Scientist: The target is a DsrE family protein from Desulfurella, and this mostly helical site mixes greasy side chains with lysines and glutamates. How does an 81-residue minibinder cover the greasy parts without burying charges that have no partner?

The target sequence is: MSKAKVVIILVNQNVDVVKTGILFGSNASKYNWFDDVKFFLMGESENTILGNDELINTLKELEAIACKFVAKEKGIDQIYKEKGFKLEYIGEPLSNLINNGYVPMVF

The starting binder is: SMTLEERERELEELEAEAAEAVKKDQLSVVRVIRAQISLLIIFVDDADDTMTEEEKAEAKAILRRGLASLGQEAKELARRN

Colleague: Its second helix lays Ala35, Leu39 and Ile42 against the target's Ile22, Leu23, Leu55, Thr58 and Leu62, while polar residues meet the target's Lys19, Lys30 and Glu61. All the structures and binding outcomes we discuss are computed, and none is measured.

Scientist: The first step makes R31Q and I42L, both on helix 2. What happens?

Colleague: The pair ranks far lower than the start. Binder Arg31 has a salt bridge to target Glu61 and a hydrogen bond to the Lys60 backbone, while binder Ile42 rests on target Lys19, Glu54 and Leu55. Glutamine removes a charge and leucine moves a branch, but the variant has no reliable placement, so I can't separate their effects.

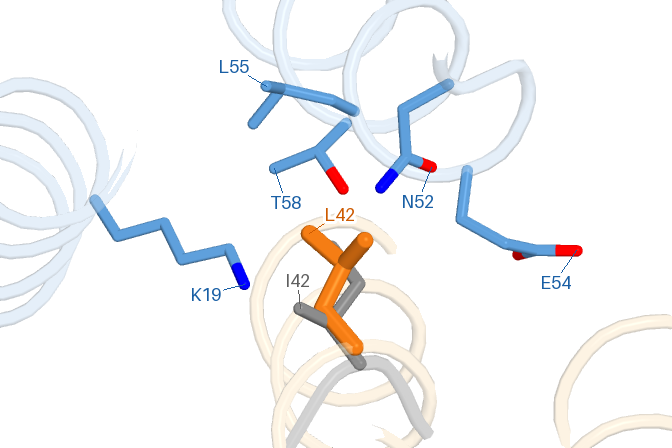
I42L beside target Lys19, Glu54 and Leu55, with the old side chain gray, the new one orange and target residues blue. Throughout, dashed lines are the polar contacts of just the one model drawn; the text goes by what most predictions agree on, which may be fewer bonds.

Scientist: What about I33A with A35V, on the same helix?

Colleague: That is a large predicted loss, with no dependable docking. Binder Ile33 only grazes target Lys30, whereas Ala35 sits against target Leu62. Valine may crowd that spot, though either edit could be responsible.

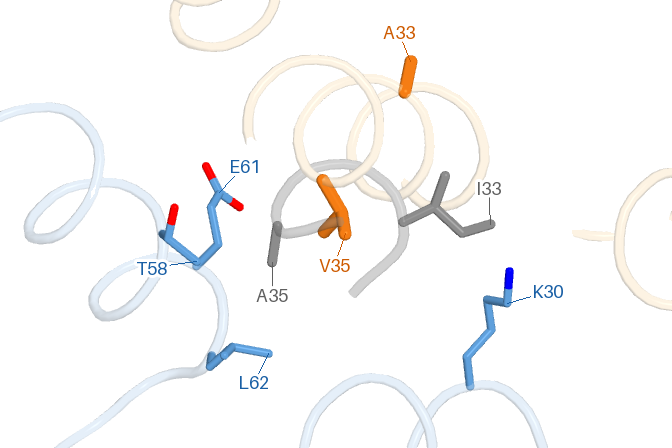
A35V and I33A, laid onto the earlier pose, near target Lys30 and Leu62.

Scientist: And E17A on helix 1, with L39W and D46E?

Colleague: They are far inferior by the score. Alanine cannot keep binder Glu17's salt bridge to target Lys30, and tryptophan may be too bulky where Leu39 meets target Ile22, Leu23 and Thr58. Binder Asp46 pairs with target Lys19 near the like-charged Asp16, but the model is too unsure to show what glutamate does there.

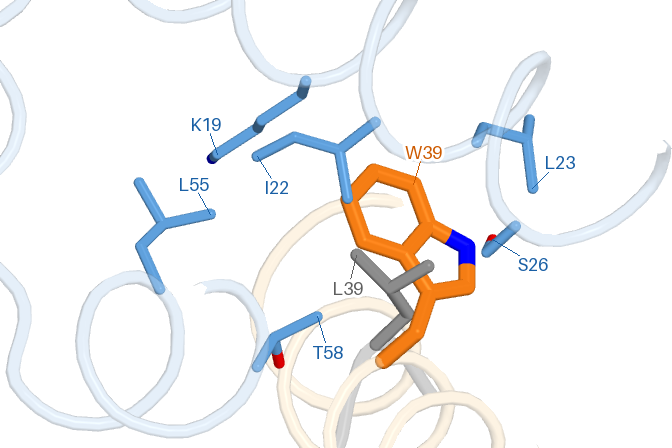
L39W among target Ile22, Leu23 and Thr58.

Scientist: How do L14Y, S38T and I41N fare?

Colleague: They are predicted to bind much worse, and the binder finds no convincing position. Its Leu14, on helix 1, merely brushes target Lys30, while Ser38 lies on target Thr58 and Ile41 on Glu54. Threonine's branch or asparagine's polarity might disturb that packing.

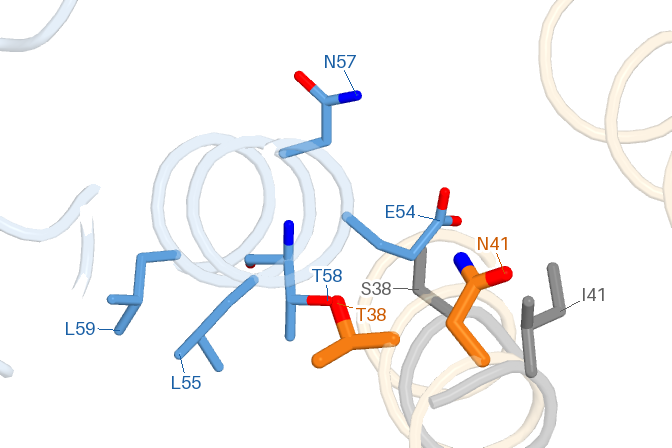
S38T and I41N, laid onto the earlier pose, near target Glu54 and Thr58.

Scientist: Take I42V with R64K, which is on helix 3.

Colleague: This ranks higher and becomes the running best. Binder Val42 keeps isoleucine's contacts with target Lys19, Glu54 and Leu55, and Lys64 skims Glu54 as arginine does. Binder Ser38 gains a hydrogen bond to that glutamate's backbone. Perhaps the smaller valine lets the helix settle, but neither edit is tested alone.

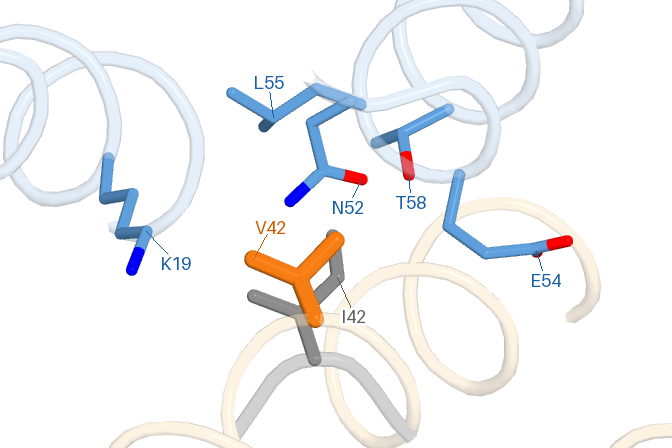
I42V against target Lys19, Glu54 and Leu55.

Scientist: From there, what do E17K, I33L and Q36E do?

Colleague: They rank far lower. Binder Lys17 puts a positive charge beside target Lys30 in place of a salt bridge, and Leu33 loses a faint contact. Binder Glu36 pairs with Lys30 but gives up glutamine's hydrogen bonds to it and to target Asn27. The new bridge apparently cannot make up for the rest.

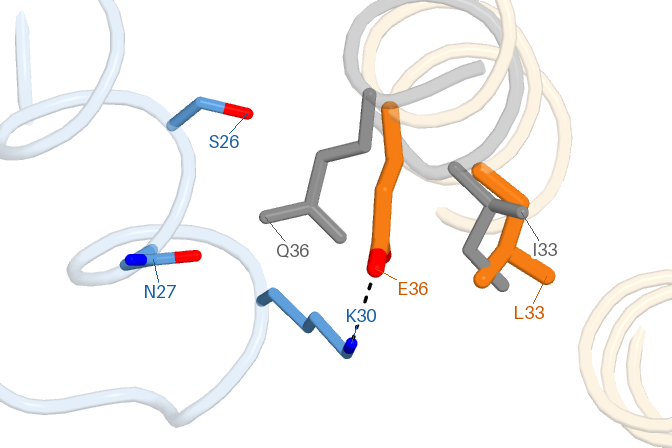
Q36E and I33L near target Ser26, Asn27 and Lys30.

Scientist: Suppose the step is L39Y with D45N.

Colleague: The predicted loss is large. Binder Tyr39 extends leucine's packing to target Lys19 and Leu55 and hydrogen-bonds to the Lys19 backbone, while Asn45 newly grazes target Glu54. Yet binder Arg31 and Ser38 lose hydrogen bonds to target Lys60 and Glu54, and binder Phe43 comes off Lys19. The ring may gain its contacts at its neighbours' expense.

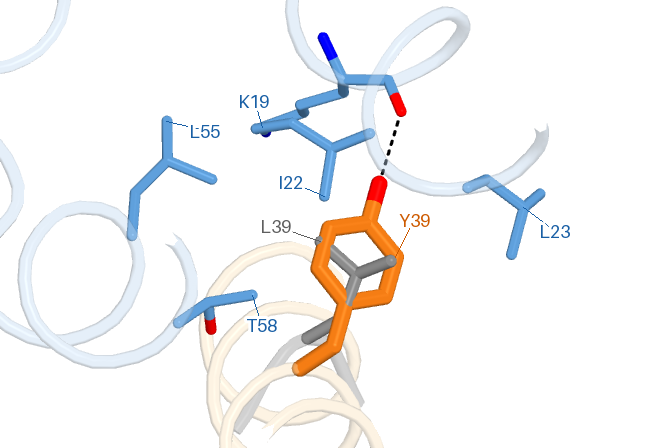
L39Y among target Lys19, Ile22, Leu23, Leu55 and Thr58.

Scientist: What comes of R34Q, S38A and I41A?

Colleague: That variant is far inferior by the score, and its placement is uncertain. The edits remove binder Arg34's charge opposite target Glu61, the Ser38 hydroxyl in a hydrogen-bond network with target Glu54, Asn57 and Thr58, and Ile41's bulk against Glu54. Together they probably strip too much from one edge.

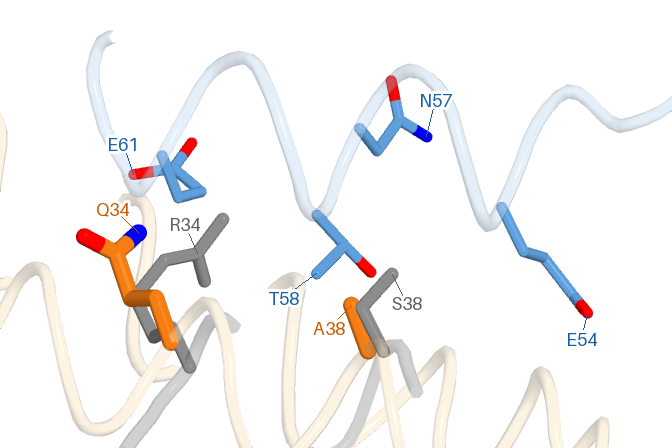
S38A and R34Q near target Asn57, Thr58 and Glu61.

Scientist: And E17D, Q36E and S38D together?

Colleague: They rank far lower, without a trustworthy pose. Binder Asp17 has less reach toward target Lys30, Glu36 lacks glutamine's hydrogen-bond donor, and Asp38 brings negative charge near target Glu54 and Glu61. Any of these could contribute.

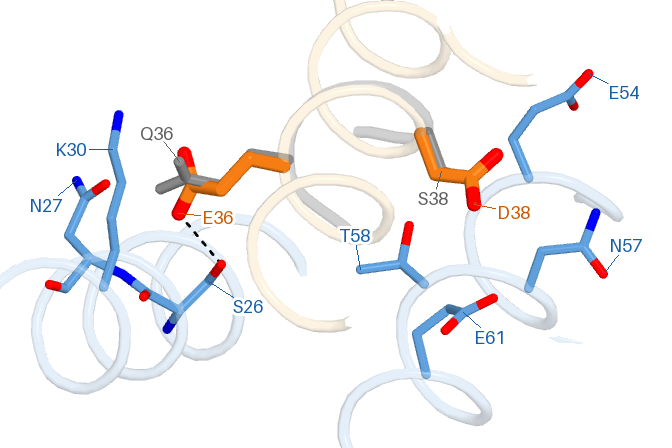
S38D and Q36E near target Asn27, Lys30, Glu54 and Thr58.

Scientist: What does F43D do alone?

Colleague: It gives a predicted gain and joins the running best. Binder Phe43 lies against target Lys19, which aspartate hardly touches. Binder Glu17 gains a hydrogen bond to target Tyr31 and Gln36 gains packing on target Ser26, while Val32 and Leu39 loosen from target Ser29 and Ile22. An acid may suit the nearby lysine, but no salt bridge appears, so the explanation is incomplete.

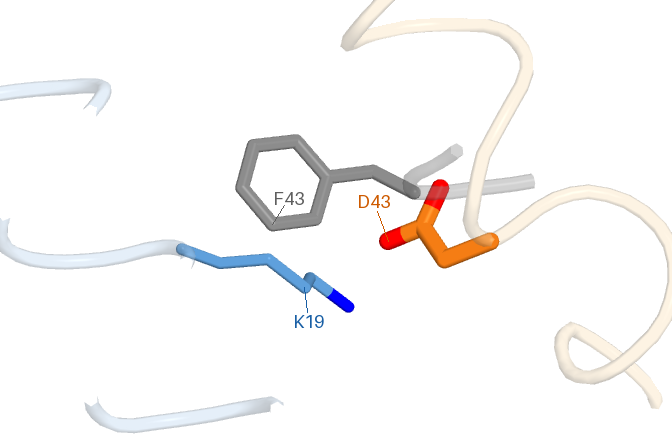
F43D beside target Lys19.

Scientist: Then how about V42Q with D43L?

Colleague: The pair is predicted to bind much worse and docks unreliably. Glutamine puts a polar group where binder Val42 meets target Leu55, and leucine removes the acid near target Lys19. Both are plausible costs.

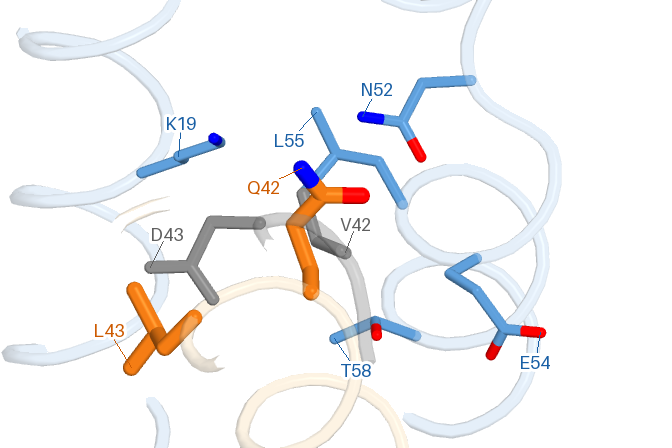
V42Q and D43L near target Lys19, Glu54 and Leu55.

Scientist: What is the outcome for L39E?

Colleague: It is a large predicted loss. Binder Leu39 touches the target only lightly in the running best, whereas glutamate presses on target Ile22, Leu23 and Thr58 and hydrogen-bonds to Ser26. Other contacts shift, and those just gained by binder Glu17 and Gln36 disappear. I infer that burying a charge among greasy residues costs more than the added contacts repay.

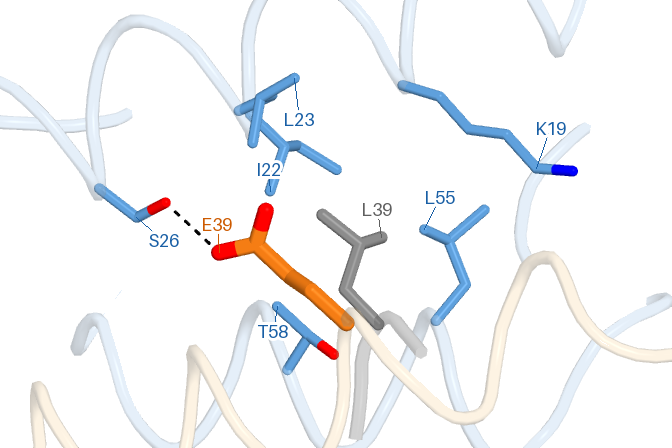
L39E among target Ile22, Leu23, Ser26 and Thr58.

Scientist: And R34M?

Colleague: It ranks lower, though less drastically. Binder Met34 still lies against target Glu61 but cannot form arginine's salt bridge. With only one edit made, this suggests that the charge matters beyond the packing.

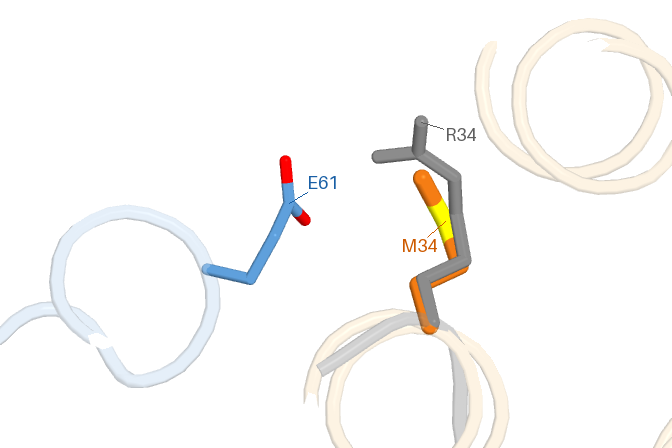
R34M beside target Glu61.

Scientist: Where does R34Q with A35K land?

Colleague: It ranks far lower, with no settled pose. Binder position 34 again loses its charge opposite target Glu61, and a long, charged lysine replaces Ala35 against target Thr58 and Leu62, where there may be little room.

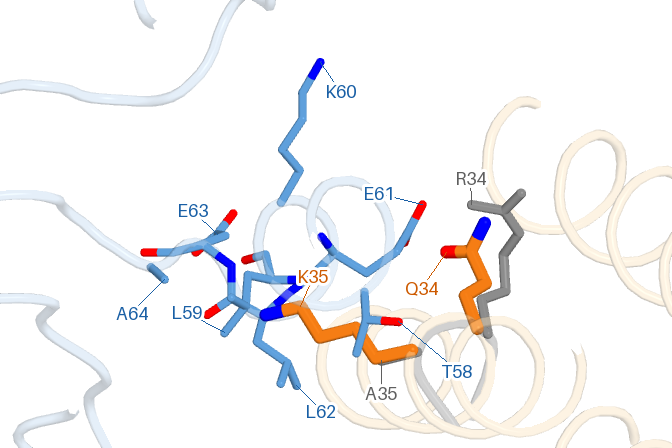
A35K and R34Q, laid onto the earlier pose, near target Thr58, Glu61 and Leu62.

Scientist: What if A35K comes with R31N instead?

Colleague: That too is far inferior by the score, and the docking is doubtful. Short, neutral asparagine is unlikely to replace binder Arg31's salt bridge to target Glu61 or its hydrogen bonds to the backbone there. Lys35 is common to both losses, but each also removes an arginine.

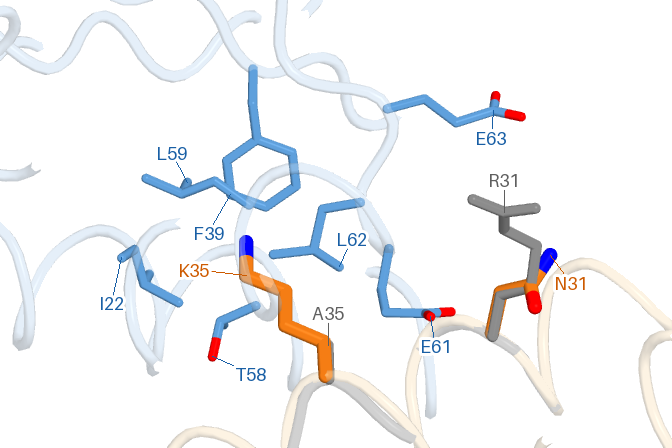
A35K and R31N, laid onto the earlier pose, near target Thr58, Glu61 and Leu62.

Scientist: How does a step with I41L and K64R compare?

Colleague: It is superior by the score, so both edits carry forward. Binder Leu41 rests on target Glu54 as isoleucine does, and the restored Arg64 now forms a salt bridge with it. Binder Leu39 regains target Ile22, while Ser38 loses a hydrogen bond to Glu54. Since arginine lacks this bridge in the starting design, its benefit may depend on the surrounding edits.

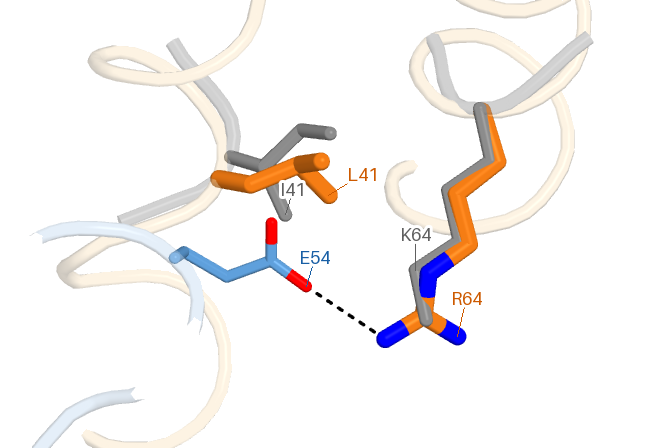
I41L and K64R around target Glu54.

Scientist: What about R31L, V32A and Q36A?

Colleague: They are predicted to bind much worse. Binder Leu31 loses arginine's salt bridges to target Glu61 and Glu63, and Ala36 loses glutamine's hydrogen bonds to target Ser26, Asn27 and Lys30. Binder Ala32 stays on Lys30, trading Ser26 for Ser29, while Glu17 and Ser38 also shed contacts. Losing so many polar partners probably explains it.

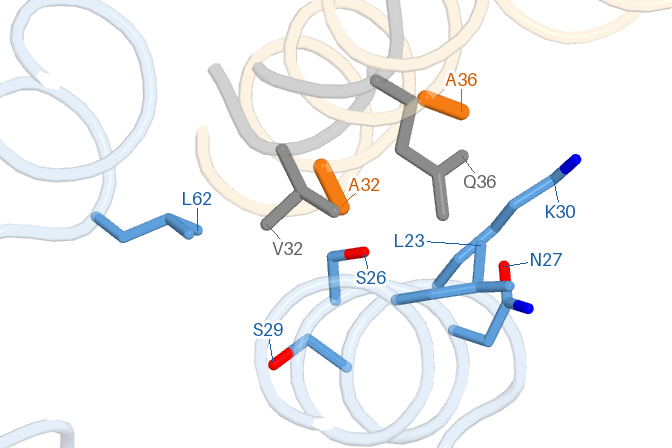
V32A and Q36A near target Ser26, Asn27, Ser29 and Lys30.

Scientist: And L14Y, S38Y and L39M?

Colleague: They rank higher and give a new running best. Binder Tyr38 trades serine's hydrogen bonds for broad packing on target Asn57, Thr58 and Glu61. Binder Met39 keeps target Ile22 and Thr58, exchanging Leu23 for Lys19, which Val42 releases. Binder Arg31 regains the target Lys60 backbone, and Tyr14, like leucine, only brushes target Lys30. A flat ring beside a flexible chain may fit well, though no edit earns the credit alone.

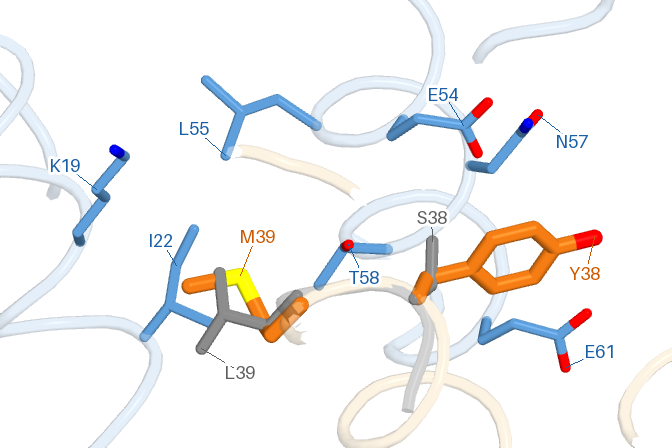
L39M and S38Y against target Lys19, Ile22, Asn57, Thr58 and Glu61.

Scientist: Which design is best overall?

Colleague: That one, which ranks far higher than the start and has a confidently predicted interface. It carries L14Y, S38Y, L39M, I41L, I42V and F43D.

Its sequence is: SMTLEERERELEEYEAEAAEAVKKDQLSVVRVIRAQIYMLLVDVDDADDTMTEEEKAEAKAILRRGLASLGQEAKELARRN

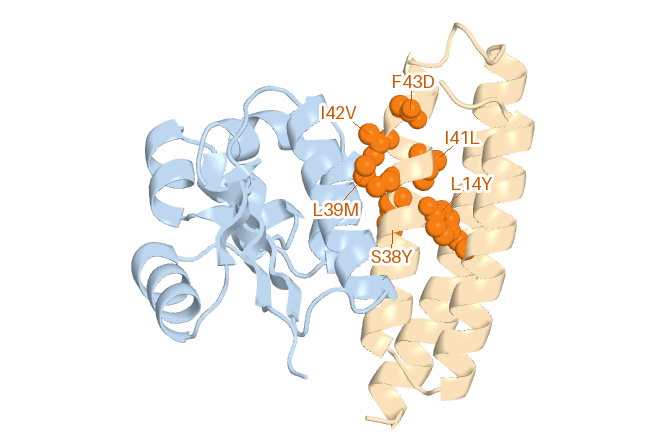
The final complex, with the target pale blue, the binder pale orange and side chains that differ from the start as orange spheres.

Scientist: So what does this target want from a binder?

Colleague: The predictions favor a helix with a nonpolar centre and matched polar edges. On the binder, that means small Ala35 against target Leu62, flexible Met39 against Ile22 and Thr58, compact Val42 against Leu55, and Leu41 on Glu54. Binder Tyr38 can cover the surface around target Thr58, and position 43 does better with aspartate than phenylalanine.

At the edges, they favor binder Arg31 and Arg34 facing target Glu61, Arg64 facing Glu54, Glu17 facing Lys30, and Gln36 hydrogen-bonding to Ser26, Asn27 and Lys30. They disfavor a charge at binder position 39 and a neutral residue at 34. Less certainly, since those edits come in groups, they argue against large rings at 39, anything bigger than alanine at 35, and removing the polar partners at 17, 31 and 36.